Mutating a minibinder against an NADPH-dependent FMN reductase

The target is an NADPH-dependent FMN reductase from Bacteria candidate phyla.

Target sequence: MERLNIPVLLGTAREGRASEGPAKYIHRLLLEKDVESALIDPRDYHEKKTFEKERVQPWADIMKRADGLVIVTPEYNHGYPGPLKEMLDALYEEFARKPVAVCGVSAGMLGGARVVEQVKLVAIELHMCPIRESVYFSDVRNLFNEKGDITDPGFDARCAQMFEELFWFTRALKAGREGVVRE

Starting binder, the first template: GLDERARKYVKELFESDLSDEELQSLYQMARENLEMFQGKAARSPSPFIDHMVRQYELLVKYFEKFFAERNS

Predicted structure:
Amino acid sequence: MERLNIPVLLGTAREGRASEGPAKYIHRLLLEKDVESALIDPRDYHEKKTFEKERVQPWADIMKRADGLVIVTPEYNHGYPGPLKEMLDALYEEFARKPVAVCGVSAGMLGGARVVEQVKLVAIELHMCPIRESVYFSDVRNLFNEKGDITDPGFDARCAQMFEELFWFTRALKAGREGVVRE
Amino acid sequence: GLDERARKYVKELFESDLSDEELQSLYQMARENLEMFQGKAARSPSPFIDHMVRQYELLVKYFEKFFAERNS
């Protein structure tokens, strides 16, 4: 009944557009399920060199209102991109006791699985609750057509399975943060 | 299907400019990921985890096939 707020955070490095398609797809699915969701690109928060670190308040404000989070990240050099790390390092209390779903992206069929586990470990340190279900967008250049629509029909079911778990934890932890007993 | 996609992907890696060291590194990554997903499946199977196991099984299969062909 209550409308959830679950932003999607891109972990995309500037050189690749690999995670943009998957992130937009996830974001659209959330909106279709009547979930309030901002699509967050780290480039928008770190682009100006003079004010790069001092401009975290808009990101903090988004996370303060968020009930949960989805992270969509590629794997670079056996890890996740620097811009994603900077976004996660910029906040702390704003993440606490919120669930996070982590999705992996790779250009080929081999990557993404380890970076998802690494980001989950970071989420634990931020006092978040990473959920078990993840979606992996392998072979991503062949996964989206020229209109940006996903071409593998199995992803709708995979995302639905992840969302079922995410929404349950989002509602449960929201209730916990707000207190289950109201006056 | 997934078998044909995995075969084509690995074959293209062997036909590329990648060194034997780079190919071996990618092969080890595939094996490590297979082991990880097999562990997840053993603890709590799901259709998606089973799909990932199958994907990495096929990748490992074709790495081994093409390494064997290179050495013969």

All structures and effects on binding described here come from computed models of the complex, not from measurements.

1. Problem: How does the template respond to E32W/P47T/M52V? Solution: The calculation disfavors this design. In the template, binder E32 forms a salt bridge with target R114, binder P47 grazes target Q161, and binder M52 rests against target Y136. The mutant cannot be placed reliably on the target. Losing the charge pair or shortening the methionine could each matter, but this design cannot separate the mutations.

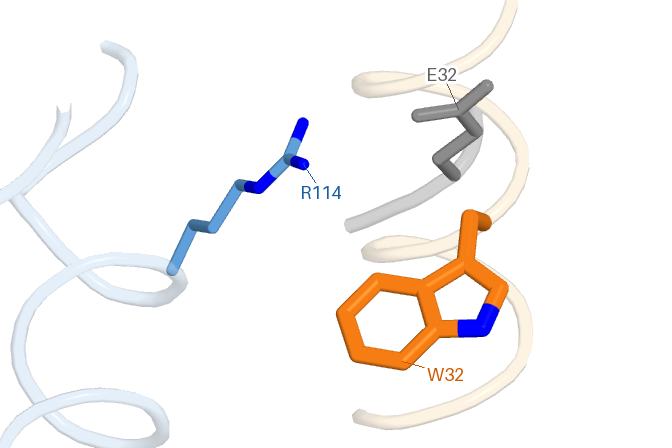
E32W is shown near target R114, with the old side chain in gray, the new one in orange and the target in blue. Here and below, any dashes link polar atoms that lie close in one sampled model; the text follows the consensus of the predictions, so the two can differ.

2. Problem: What does M52V do alone? Solution: It is disfavored. Again there is no dependable model of the complex, so this helix 3 mutation is enough to do harm. Valine is short, branched and less comfortable in a helix, and it probably cannot reach the ring of target Y136 as methionine does.

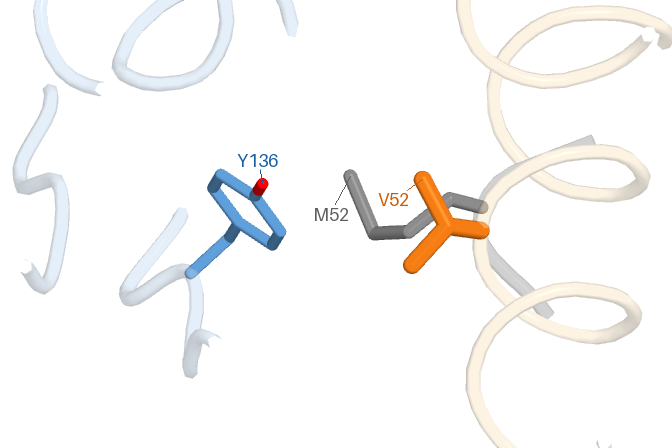
M52V is shown beside target Y136.

3. Problem: How does Y9E/L59A compare with the template? Solution: The pair is disfavored by the calculation. Binder Y9, in helix 1, lies against the target loop at G108, M109 and L110, while binder L59, in helix 3, meets target M109 and L110. The mutant's placement is uncertain, but a carboxylate and a methyl group would plausibly cover this greasy loop poorly.

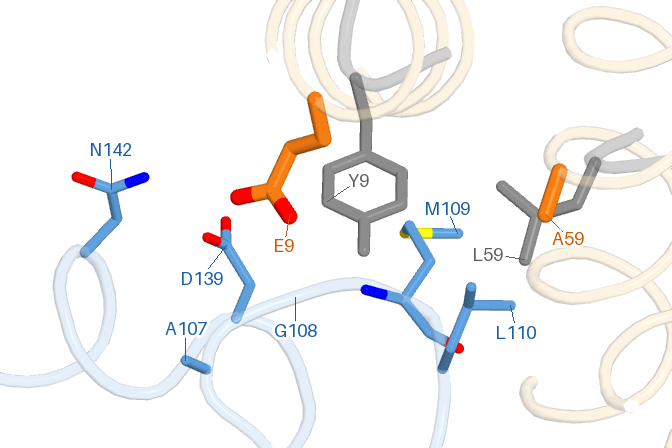
Y9E/L59A is shown with target residues including G108, M109 and L110.

4. Problem: What happens with the larger aromatic side chains of Y9W/M29F? Solution: This design is disfavored. Binder M29, in helix 2, shares target L110 with binder Y9 in the template. No trustworthy arrangement emerges for the mutant. The rings may crowd the target loop, though neither can be blamed individually.

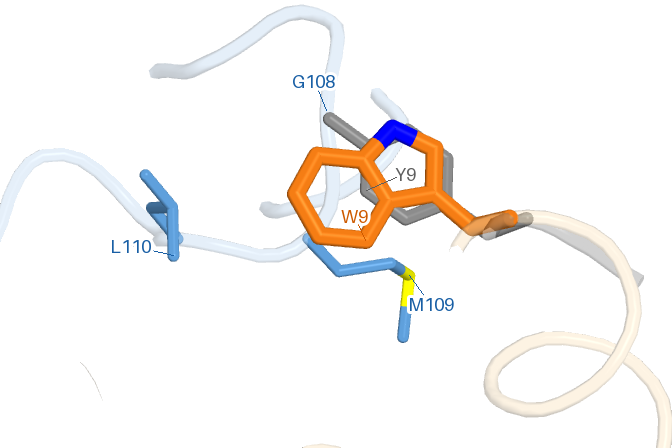
Y9W is shown against target G108, M109 and L110.

5. Problem: Where does M29W/M52Q rank? Solution: The calculation disfavors it. A bulky ring replaces the flexible methionine on target L110, and a polar amide replaces the one on target Y136. Either could spoil a nonpolar fit, but the modelled complex is too uncertain to show how.

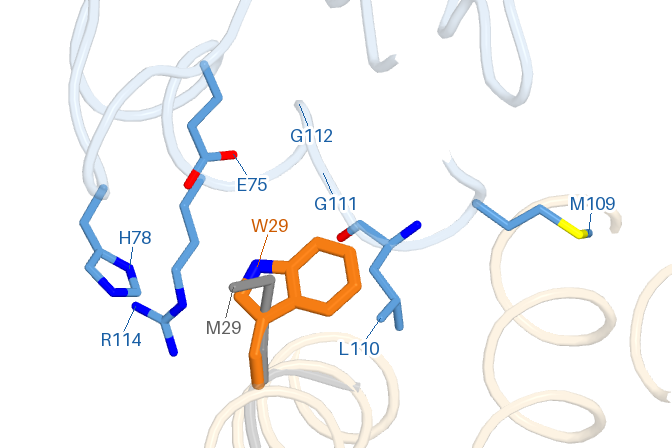
M29W is laid onto the template's pose, among target residues including H78, L110 and R114.

6. Problem: What is the effect of A6Y? Solution: It is disfavored, and the starting binder remains the template. Binder A6, in helix 1, only brushes target M109. With tyrosine there, the binder has no reliable position on the target, which suggests that the ring is hard to accommodate.

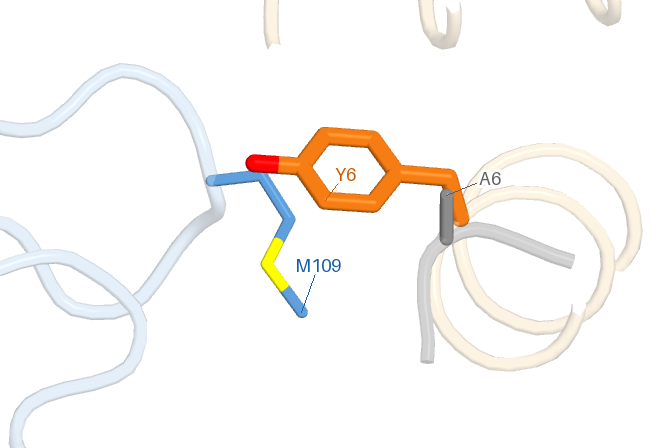
A6Y is shown next to target M109.

7. Problem: How does L26Y/F48I fare? Solution: The calculation favors it, and it becomes the template. Binder Y26 lies against target L110, as the leucine does. In helix 3, binder I48 retains the phenylalanine's contacts with target S134, Y136 and R158, gives up target V135, and adds target E133 and Q161, with a hydrogen bond from its own backbone to the latter. Elsewhere, binder M29 reaches target H78 and binder F63 leaves target L110. The altered fit at position 48 is a plausible cause, although neither mutation is tested alone.

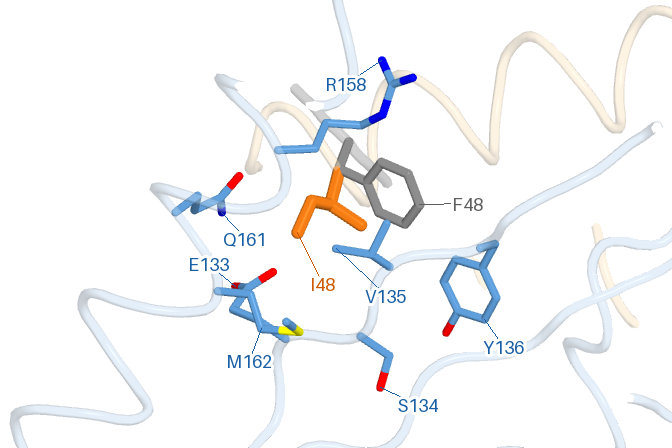
F48I is shown with target residues including E133, S134, Y136, R158 and Q161.

8. Problem: What follows from I48L/L59K? Solution: This design is strongly disfavored. It yields no credible bound arrangement. Leucine changes the branching of a side chain nestled between target S134 and R158, while lysine brings a charge to where binder L59 meets target M109. The charge is the more drastic change chemically, but either mutation could be responsible.

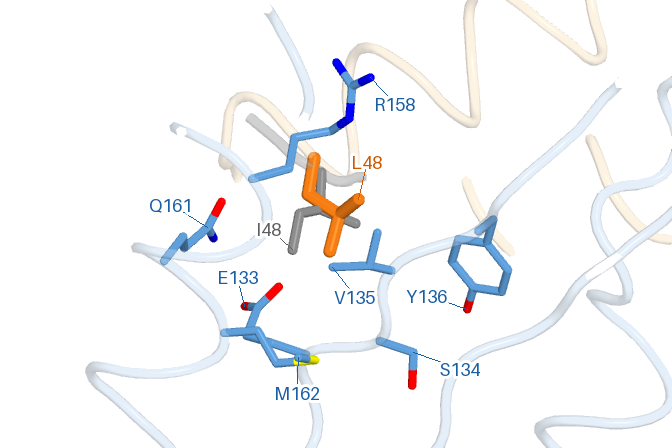
I48L is laid onto the template's pose, near target S134, Y136, R158 and Q161.

9. Problem: What does the calculation make of A6Y/H51S? Solution: It strongly disfavors the pair. Binder Y6 does settle against target M109, but binder S51 hardly reaches target R158, which the histidine leans on. Binder Q55 also loses its packing with target M109 and its hydrogen bonds to that residue's backbone and to target S138. The tyrosine may displace this glutamine, which would fit design 6, though the serine could share the blame.

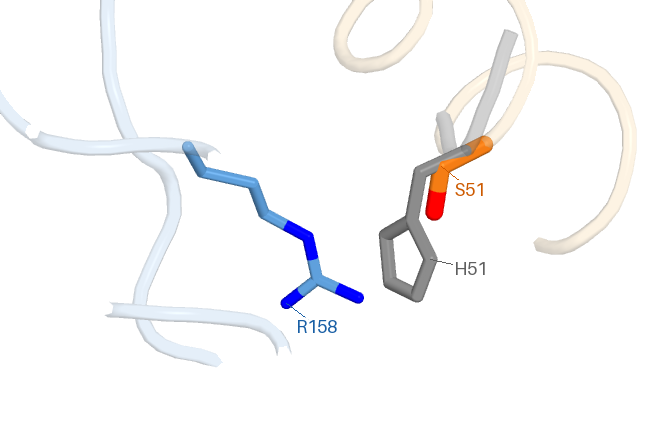
H51S is shown beside target R158.

10. Problem: How does the small, polar side chain of I48S perform? Solution: It is strongly favored and is carried forward in the template. Binder S48 gives up most of the isoleucine's contacts, keeps target R158, and hydrogen bonds to the backbone of target S134. Its neighbour, binder P47, now sits against target A157 and R158. A likely reading is that the hydroxyl satisfies an available backbone group, while the smaller side chain lets the start of helix 3 draw closer.

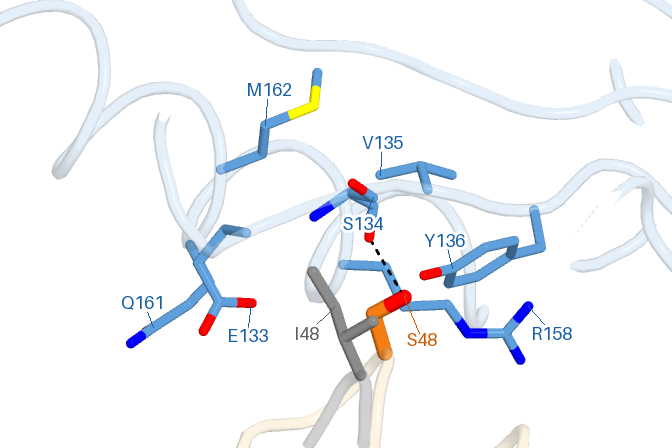
I48S is shown with target residues including S134, R158 and Q161.

11. Problem: What comes of R5I/A6R/L59A? Solution: The calculation strongly disfavors this combination. Binder R5 lies along target M109 and forms a salt bridge with target D139, whereas the isoleucine merely skims that aspartate. Binder R6 takes over the bridge, and binder A59 still meets target M109. Despite some gains elsewhere, binder Y9 and Y26 lose target L110, and binder M36 loses target E117. Relocating the charge pair apparently does not make up for the disturbed packing.

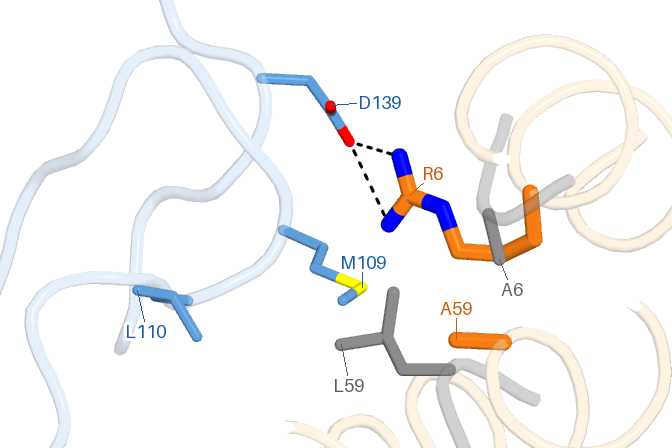
A6R/L59A is shown with target M109, L110 and D139.

12. Problem: How does Y26L/P45S/P47L compare with the template? Solution: It is favored and becomes the new template. Binder position 26 returns to leucine and has no persistent target contact. In the binder's loop, S45 lightly touches target R132, where the proline makes no lasting contact. Binder L47 keeps target A157 and Q161, loses target R158, and hydrogen bonds to target Q161 through its own backbone. Binder K40 gains a salt bridge with target E117, while binder Y9 leaves target L110. Unlike proline, leucine has a backbone NH to donate, which may help, but the credit belongs to the set.

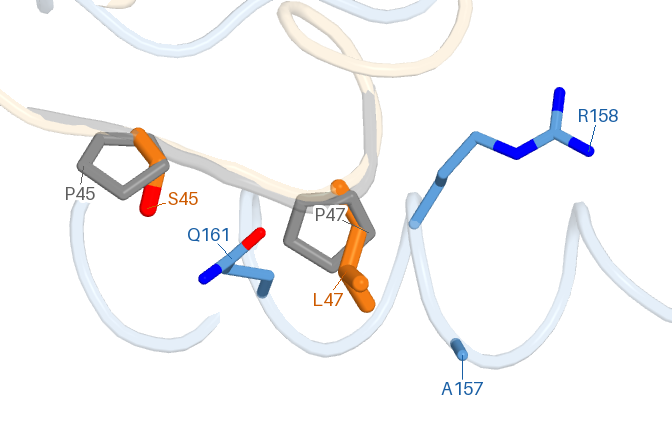
P45S/P47L is shown with target A157, R158 and Q161.

13. Problem: What is the result of Y9M/S44G? Solution: It is strongly disfavored. Binder M9 still covers target G108 and M109 and adds target D139, and binder G44 keeps the backbone hydrogen bond to target R132. However, binder R5 slips off target M109 and binder M36 off target E117. These modest changes do not fully explain so large a drop. Losing the rigid ring or loosening the loop with glycine may contribute.

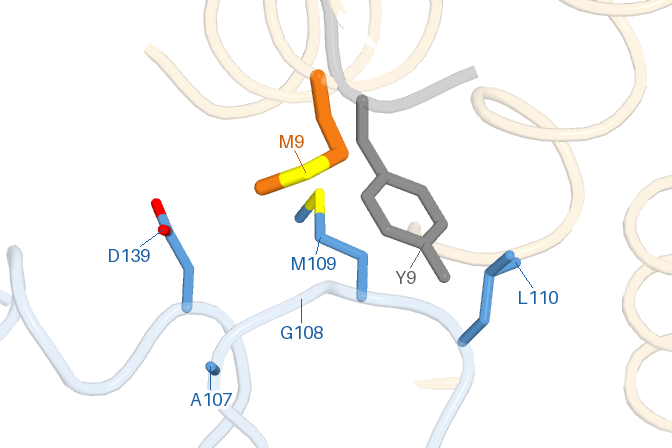
Y9M is shown with target residues including G108, M109 and D139.

14. Problem: What does L59Y do on its own? Solution: The calculation strongly disfavors it. The tyrosine still contacts target M109, and binder F63 joins it there. Yet binder R5 loses that methionine, binder Q55 loses its hydrogen bond to the same residue's backbone, and binder M36 parts from target E117. The larger ring seems to push its neighbours out of place.

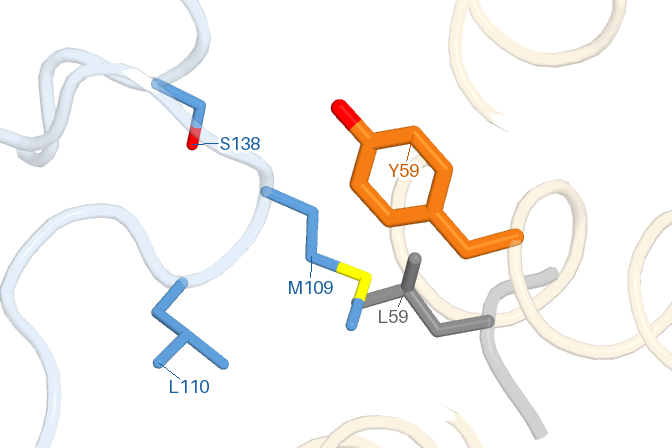
L59Y is shown with target M109, L110 and S138.

15. Problem: How do the added polar groups of F37Y/L47Q fare? Solution: The design is strongly disfavored. Binder Y37, in helix 2, preserves the packing against target A113 and Y136 and adds a hydrogen bond to the latter. Binder Q47 keeps target A157 and its backbone bond to target Q161, but no longer nestles against that glutamine. The binder gains packing around target M109 and L110, while its M36 loses target E117. The contacts offer no clear explanation, though partly burying polar groups may be costly.

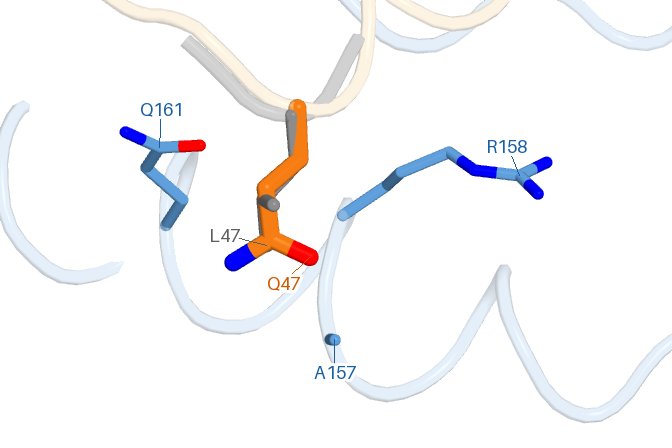
L47Q is shown with target A157, R158 and Q161.

16. Problem: What happens with M29I/F37S? Solution: The calculation strongly disfavors this pair. Binder I29 trades the methionine's hold on target L110 for glancing contact with target H78 and R114. Binder S37 has no stable partner, whereas the phenylalanine spans target A113 and Y136. Binder Y9, L26 and N33 pick up contacts with target L110, but binder M36 loses target E117. Reduced packing along the middle of helix 2 is the probable cost.

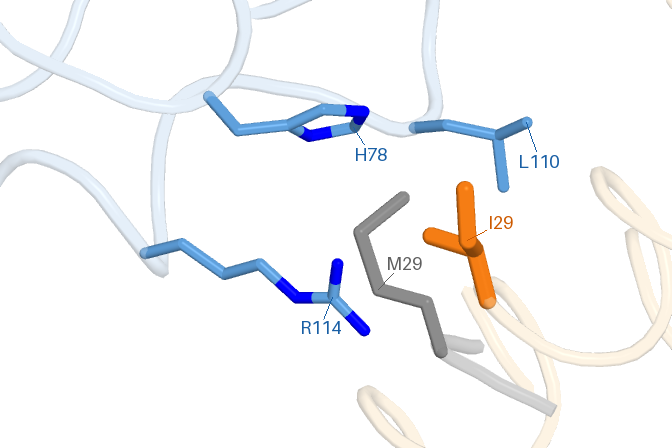
M29I is shown with target H78, L110 and R114.

The best design overall is design 12. It differs from the start by P45S/P47L/F48S, and the calculation strongly favors it over the start, with a confidently predicted interface.

Final binder: GLDERARKYVKELFESDLSDEELQSLYQMARENLEMFQGKAARSSSLSIDHMVRQYELLVKYFEKFFAERNS

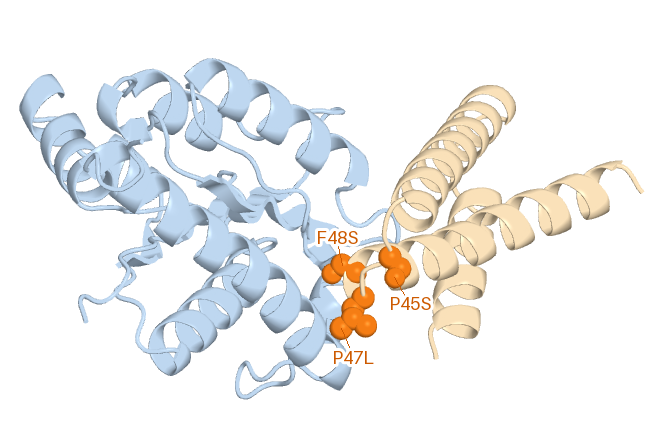
The final complex is shown with the target in pale blue, the binder in pale orange and the side chains changed by P45S/P47L/F48S as orange spheres.

Against this target, the predictions most clearly favor a small hydrogen-bonding side chain at binder position 48, where serine reaches the backbone of target S134. Nearby, they favor a design with binder L47 against target A157 and Q161, and with binder H51 on target R158. Nonpolar side chains carry much of the remaining interface: binder F37 and M52 cover target Y136, while binder Y9, M29, Y56 and L59 surround the target loop from G108 to L110. Polar links complete the modelled fit, from binder Q55 to the target's M109 backbone and S138, and from binder K40 to target E117.

The predictions disfavor valine at binder position 52 and tyrosine at positions 6 and 59, each tested alone. They also disfavor every combination that replaces binder Y9, M29 or F37, or that shrinks or charges binder L59, although individual blame is uncertain there. Several strongly disfavored designs disturb binder Q55 or pull binder M36 off target E117, so avoid gaining a new contact at the expense of these.